Scientist: The surface this nanobody covers combines helix, strand and loop, with hydrophobic side chains set among asparagines. It belongs to the UPF0102 protein SFBNYU_009020 from unclassified Candidatus Arthromitus, and the sequence may be a single domain.

Target: MTTKDIGNLGEILAVKVLLNKNFKIINKNFRSKRGEIDIICSKDNVISFVEVKSICMFKNNFILEPREQINNRKIFKIRNTANYFLTINNLNNIFYKFDLMEIKFWGNKKYSYNYIENIF

Starting nanobody: QVQLVESGGGLVQAGGSLRLSCAASGSTFSAVLPGWYRQAPGKQRELVATIYLNGDTEYADSVKGRFTISRDNAKNTVYLQMNSLKPEDTAVYYCRHLYYLGGSLDLYWGQGTQVTVSS

Co-folded model of the target and the binder:
Amino acid sequence: MTTKDIGNLGEILAVKVLLNKNFKIINKNFRSKRGEIDIICSKDNVISFVEVKSICMFKNNFILEPREQINNRKIFKIRNTANYFLTINNLNNIFYKFDLMEIKFWGNKKYSYNYIENIF
Amino acid sequence: QVQLVESGGGLVQAGGSLRLSCAASGSTFSAVLPGWYRQAPGKQRELVATIYLNGDTEYADSVKGRFTISRDNAKNTVYLQMNSLKPEDTAVYYCRHLYYLGGSLDLYWGQGTQVTVSS
């Protein structure tokens, strides 16, 4: 299983977790000239812009704090891309938030997640 | 209550063309984010094309250059022109629209239309 395969599976699992939490998926891998957002979803008329991080626990015993996984340059790109999404869809008056979905792989097809709302 | 109805699917030879239509009823308002999705047997539903309110479009890599999404707001209809069809395009095609009305954000799906591309 390659790093690319782990990332792709992590996004699939993130969608499953969000659906089980009664989110509706609006977009995946939304891109602009300024950046990319992994998942755009909504619940209770609030849009969540979700960053997905996949961590392979059987290959890496070192775990960063969730906020340490997103640097200021990445935050800037995510905010700009979210603003673009809202503007081109005339959604400027909707409530929105920025979330982190951490998917941890333990081997033998086992995974766990940590979903952190309003990470920034 | 919005209802989405797809039409224009069917059986076509490889290299052929089809035009799908998605007519929306039950609302006079245009969709915020219309799009086309497809699902082949045993596979996850995937985005094929979407058209944003500003006219920008997005396509799956597998269909770029072959498929074109468009909208006619007067007819409340979204189209997918599919050219140079391949057997791997065989799937049920669904339209999906996002609406934002009165502070409510709602997604609607059509029932789907079968597209079968024979070799």

How do they fit together?

Colleague: CDR1 and CDR2 meet the target's helix around Ile88 and Asn89, while CDR3 reaches its strand at Ile26 and its loops at Asn45 and Ile94. Numbering runs sequentially along each chain, without an antibody scheme. All structures and outcomes here are computed, not measured. Each variant mutates the best design so far and is compared with it.

Scientist: What happens with Asn54→Asp in CDR2 and Leu105→Ile in CDR3?

Colleague: They give a predicted loss. Originally, Asn54 rests against target Ile88, while Leu105 contacts target Ile47 and Ile94 and hydrogen-bonds through its backbone to target Asn45. The variant has no reliable pose. Either the charge beside a hydrophobic residue or isoleucine's different branching could be responsible.

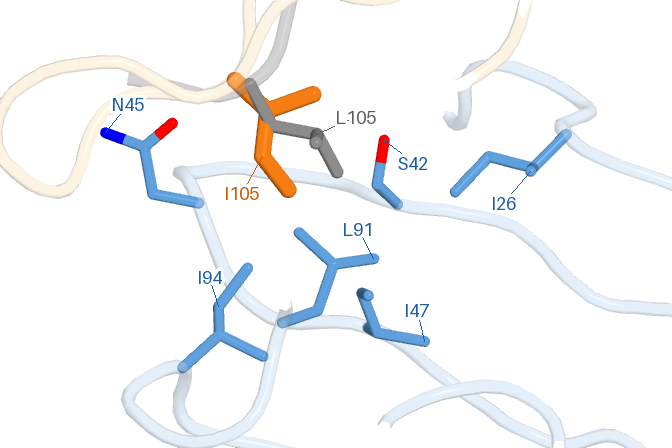
Leu105→Ile near target Asn45, Ile47 and Ile94, with the old side chain gray, the new one orange and target residues blue. Throughout, dashed lines are the polar contacts of just the one model drawn; the discussion ignores those that don't recur across predictions.

Scientist: And Tyr100→Trp in CDR3?

Colleague: That is a poorer predicted binder. Tyrosine lies against target Leu91 and Ile94. Tryptophan offers more hydrophobic surface, but its placement is uncertain, so perhaps the rigid double ring fits this loop badly.

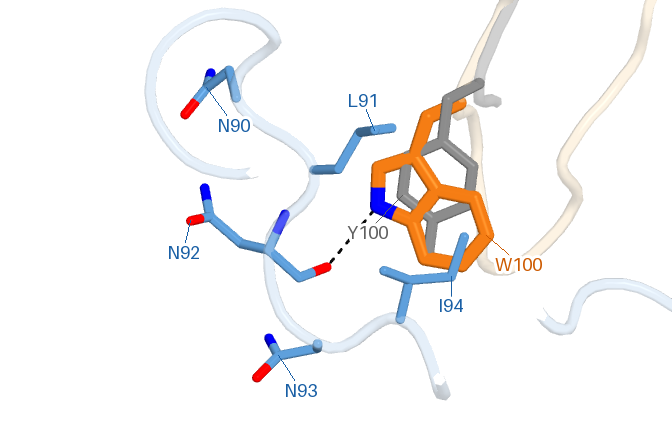
Tyr100→Trp beside target Leu91, Asn93 and Ile94.

Scientist: What about Tyr52→Phe in CDR2?

Colleague: Predicted binding is essentially unchanged. Removing the hydroxyl costs the hydrogen bond to target Asn27, but the ring still meets target Phe30 and Ile88. That suggests the ring matters more than the bond. Tyrosine stays for now.

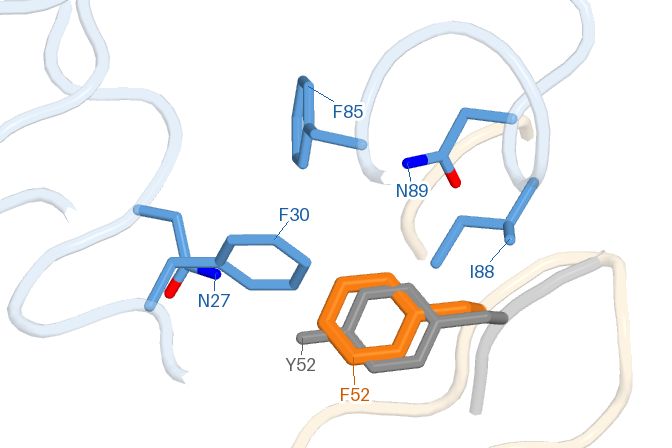
Tyr52→Phe among target Asn27, Phe30 and Ile88.

Scientist: How does its neighbour fare, with Leu53→Asp?

Colleague: The predicted loss is large. Leu53 lies against target Asn89 and Asn90, and with aspartate no dependable pose emerges. Even polar neighbours can provide a surface for leucine, whereas covering a carboxylate probably strips away its water without adequate compensation.

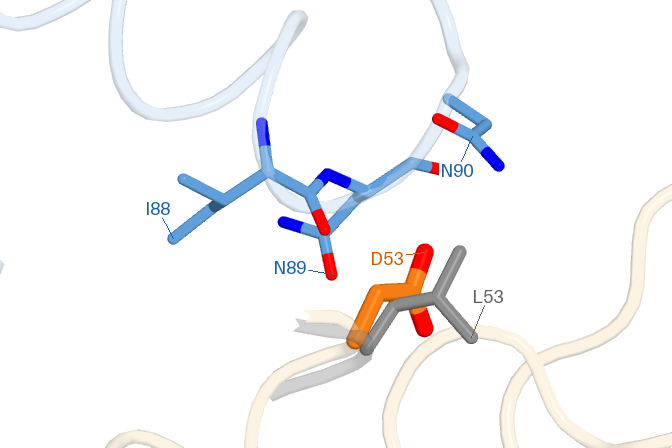
Leu53→Asp, laid onto the earlier design's pose, beside target Ile88, Asn89 and Asn90.

Scientist: Suppose Leu33→Met in CDR1 comes with Asn54→Tyr?

Colleague: That makes a much poorer predicted binder. Leu33 only grazes target Ile26, Asn27, Phe85 and Asn89, and Asn54 sits against target Ile88. A longer chain and a bulky ring might crowd this area, but the variant cannot be placed well enough to tell.

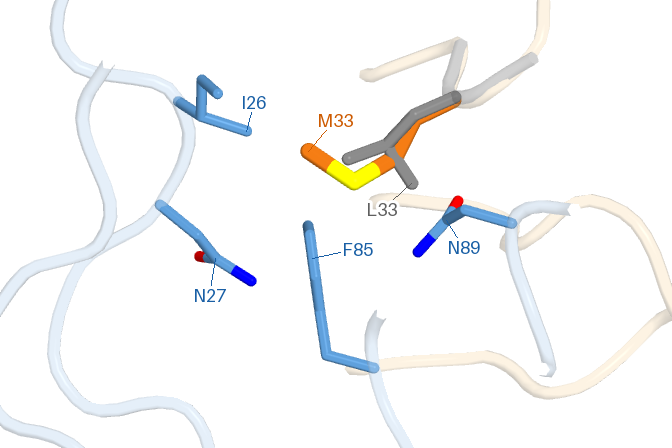
Leu33→Met near target Ile26, Phe85 and Asn89.

Scientist: And Leu98→Ile with Gly103→Ser, both in CDR3?

Colleague: A large predicted loss follows. Leu98 merely brushes target Ile26, as Gly103 does target Asn45. The variant's pose is unresolved, and such faint starting contacts don't explain the result.

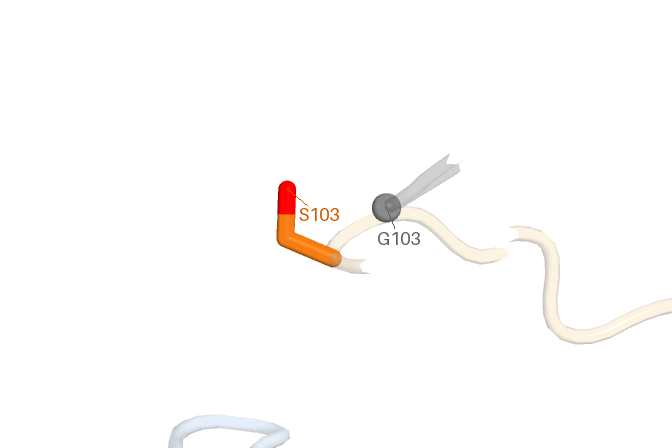
Gly103→Ser, with no target residue close enough to be drawn.

Scientist: What do Leu33→Tyr and Gly103→Gln do?

Colleague: They produce a much poorer predicted binder. Both enlarge residues that only skim the target, Leu33 near its Phe85 and Gly103 near its Asn45, and no trustworthy arrangement results. A light contact may not mean room for a ring, though glutamine's part is unknown.

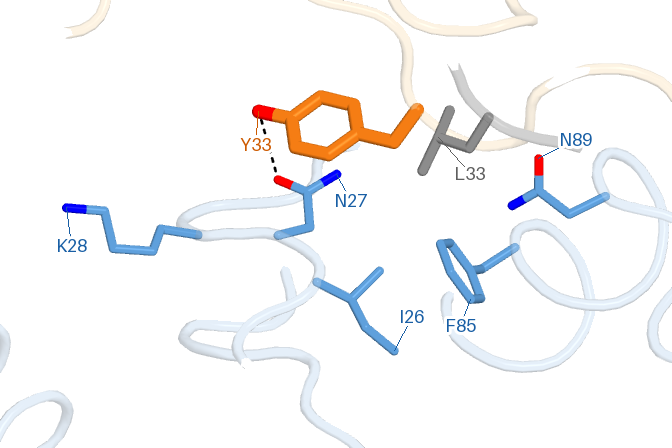
Leu33→Tyr near target Ile26, Asn27, Phe85 and Asn89.

Scientist: How about Leu33→Phe with Leu105→Val?

Colleague: Here the predicted loss is large, and the binding position is uncertain. Phenylalanine adds bulk near target Phe85, while valine shortens the side chain that reaches target Ile47 and Ile94. Crowding at one site and a gap at the other are both plausible.

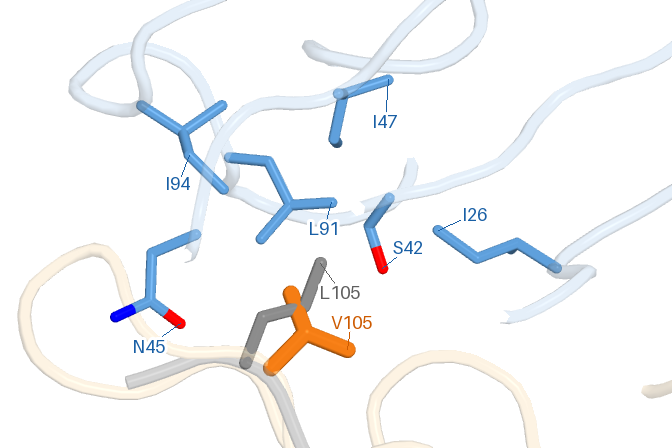
Leu105→Val, laid onto the earlier design's pose, near target Asn45, Ile47 and Ile94.

Scientist: What comes of Arg96→Pro in CDR3?

Colleague: It is a far poorer predicted binder. Arg96 hydrogen-bonds to the backbone of target Ile25 and Ile26. Proline has no hydrogen-bond donor and constrains the binder's own backbone. Either effect could explain why no convincing pose remains.

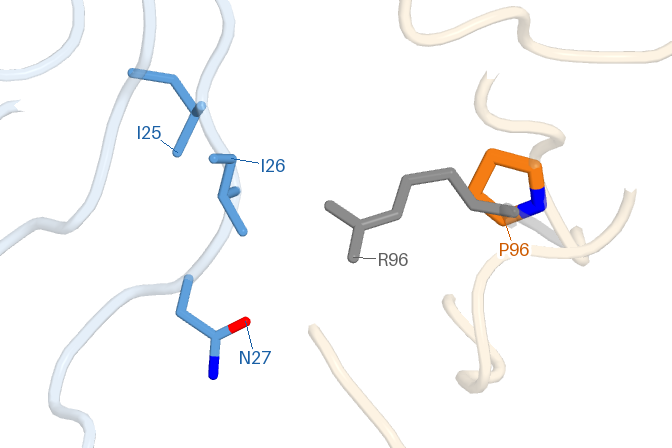
Arg96→Pro, laid onto the earlier design's pose, beside target Ile25, Ile26 and Asn27.

Scientist: And Gly103→Ile together with Ser104→Met in CDR3?

Colleague: The pair brings a predicted loss. Both positions only graze target Asn45, before and after, although binder Tyr100 gains a hydrogen bond to the backbone of target Ile94. The added hydrophobic surface finds little to cover, but the contacts don't explain the decline.

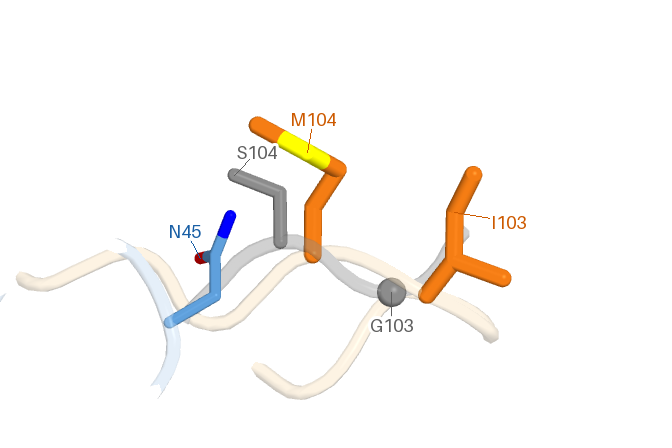
Gly103→Ile and Ser104→Met near target Asn45.

Scientist: What if Leu33→Phe is paired with Leu105→Phe?

Colleague: The result is a large predicted loss, with no credible pose. Rings replace the leucines near target Phe85 and against target Ile47 and Ile94. Hydrophobic character is preserved, so I suspect shape, without knowing which site matters.

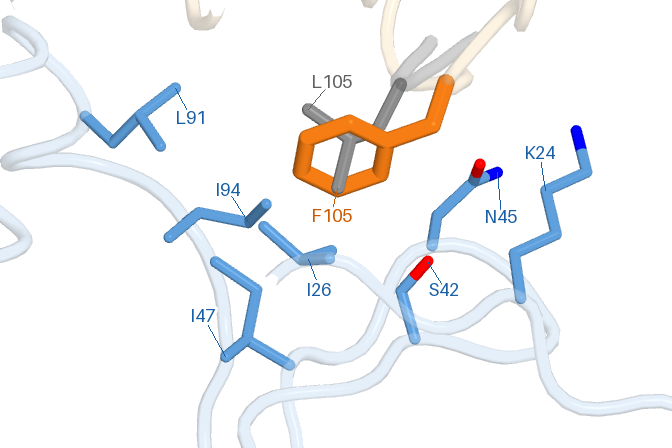
Leu105→Phe near target Ile26, Asn45, Ile47 and Ile94.

Scientist: And Leu33→Ile alone?

Colleague: That is a better predicted binder, and it becomes the best design so far. Where leucine made only glancing contact, isoleucine settles against target Phe85 and Asn89. It is the same size but branches closer to the backbone, which probably suits the helix surface better.

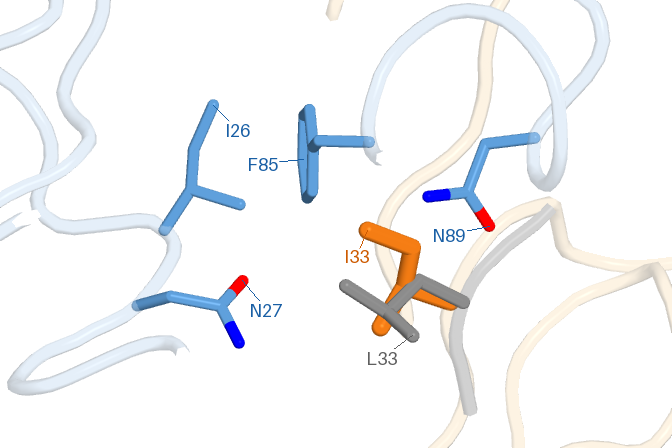
Leu33→Ile beside target Phe85 and Asn89.

Scientist: With Ile33 in place, what about Tyr52→Ser and Gly103→Trp?

Colleague: They cause a large predicted loss. Serine removes a ring that contacts target Phe30, Ile88 and now Asn89, and cannot match tyrosine's reach toward target Asn27. Tryptophan adds bulk near target Asn45. The pose is doubtful, and the two effects can't be separated here.

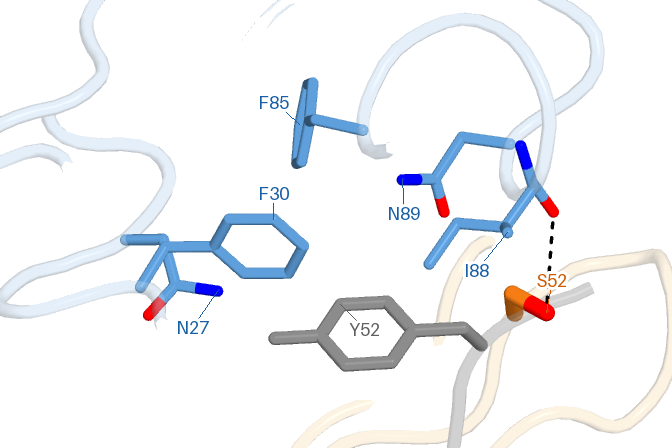
Tyr52→Ser among target Asn27, Phe30, Ile88 and Asn89.

Scientist: How do Tyr100→Arg and Gly103→Arg fare?

Colleague: Together they give a predicted gain, and both are carried forward. Arg100 gives up tyrosine's contact with target Leu91 but keeps target Ile94, adding hydrogen bonds to target Asn93 and the backbone of target Asn90. Arg103 also reaches target Ile94, which binder Leu105 no longer contacts. Long chains with hydrogen-bond donors at their tips seem suited to this mixed loop, though neither mutation earns the credit alone.

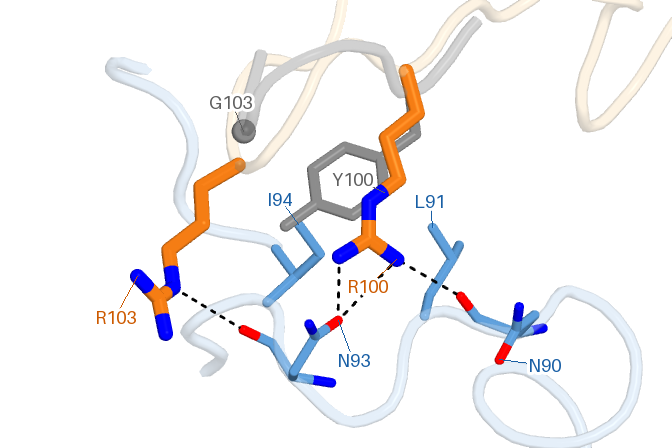
Tyr100→Arg and Gly103→Arg near target Asn90, Leu91, Asn93 and Ile94.

Scientist: What does Tyr52→Ser do by itself on that design?

Colleague: It makes a much poorer predicted binder. Serine keeps contact with target Ile88 but loses target Asn27, Phe30 and Asn89. Binder Leu53 also loses its contact and backbone hydrogen bond with target Asn89, and binder Asn54 its backbone bond with target Ile88. New contacts, from binder Glu58, Arg103 and Leu105 to target Phe30, Phe95 and Ile94 respectively, don't compensate. The ring appears to seat CDR2 against the helix.

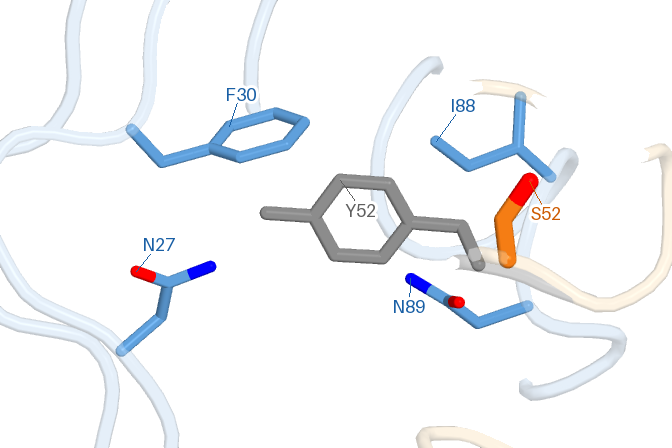
Tyr52→Ser near target Phe30, Ile88 and Asn89.

Scientist: And Val32→Leu in CDR1 with Leu105→Phe?

Colleague: The predicted loss is large. Val32 touches target Asn89, whereas leucine finds no lasting contact, and binder Tyr52 and Leu53 lose their hold on that asparagine too. Phe105 keeps the backbone bond to target Asn45 and the contact with target Ile47, while adding contacts with target Ser42, Asn45 and Ile94. Disruption at the helix may outweigh these, but either mutation could cause it.

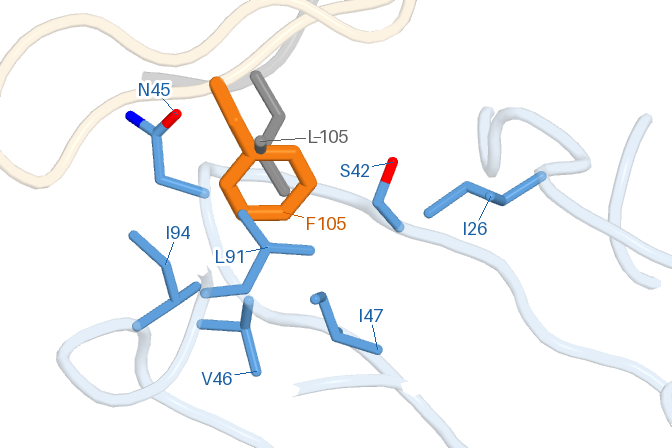
Leu105→Phe among target Ser42, Asn45, Ile47 and Ile94.

Scientist: What about Tyr52→Phe with Arg100→Lys?

Colleague: This variant is a better predicted binder and becomes the best design so far. Phe52 keeps the ring contacts, and binder Glu58 takes over hydrogen bonding to target Asn27. Lys100 retains arginine's partners and adds target Leu91, perhaps because its slimmer tip fits more easily. The backbone of binder Gly102 bonds to target Asn93, and binder Leu105 regains target Ile94 as Arg103 leaves it. Tyr52→Phe alone was neutral, but on a different design, so the credit stays with the pair.

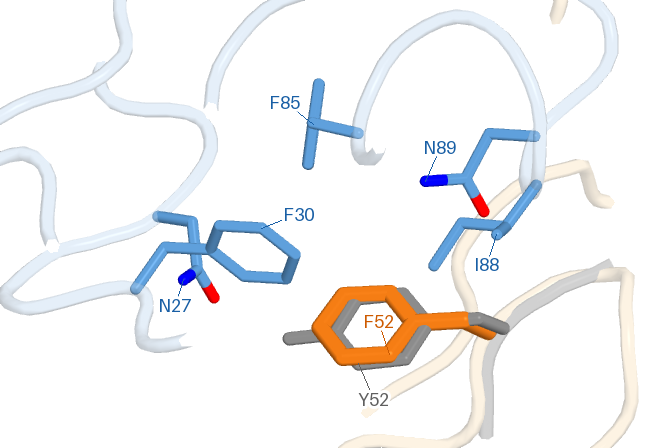
Tyr52→Phe among target Asn27, Phe30, Ile88 and Asn89.

Scientist: And Ile33→Asn with Leu105→Glu?

Colleague: That brings a large predicted loss, with no reliable placement. Ile33 rests against target Phe85 and Asn89, and Leu105 against target Ile47 and Ile94. Putting an amide and a charge against these largely hydrophobic patches probably weakens the packing, in unknown proportions.

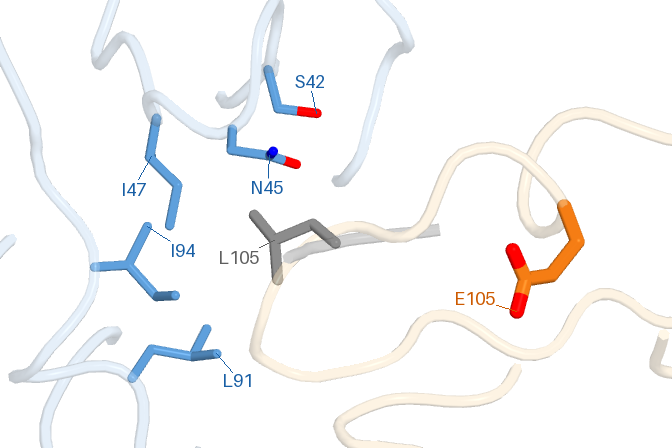
Leu105→Glu, laid onto the earlier design's pose, near target Asn45, Ile47 and Ile94.

Scientist: Which design comes out best overall?

Colleague: The one with Ile33, Phe52, Lys100 and Arg103. It is a far better predicted binder than the start, with a confidently modelled interface.

Final nanobody: QVQLVESGGGLVQAGGSLRLSCAASGSTFSAVIPGWYRQAPGKQRELVATIFLNGDTEYADSVKGRFTISRDNAKNTVYLQMNSLKPEDTAVYYCRHLYKLGRSLDLYWGQGTQVTVSS

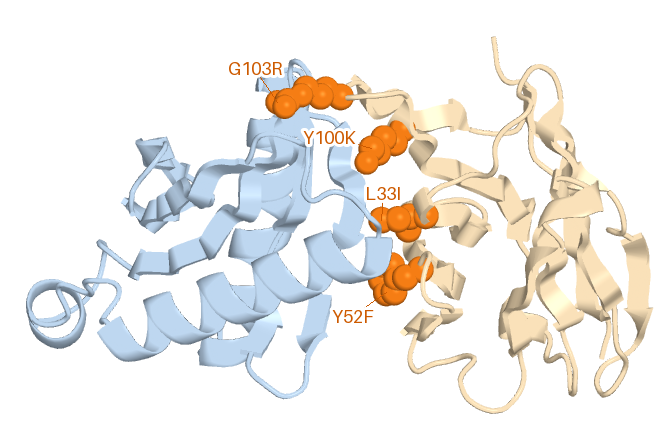
The final complex, with the target pale blue, the binder pale orange and side chains that differ from the start as orange spheres.

Scientist: So what does this target want from a binder?

Colleague: Along the target's helix, the predictions favor close hydrophobic packing: binder Ile33 against Phe85 and Asn89, an aromatic ring at binder position 52 against Phe30 and Ile88, and binder Val32 and Leu53 beside Asn89. On the target's strand, they favor keeping binder Arg96 bonded to the backbone. At the target's loop from Asn90 to Phe95, they favor long, flexible, positively charged side chains, with binder Lys100 supplying hydrogen bonds and Arg103 lying against Phe95. Binder Leu105 covers target Ile47 and Ile94, and every replacement there came with a predicted loss, though always alongside another mutation.

The clearest things to avoid in the binder are serine at 52, aspartate at 53, proline at 96 and tryptophan at 100. Rings at 33 and polar replacements at 33 or 105 also look unfavorable in the predictions, although that evidence comes only from paired mutations.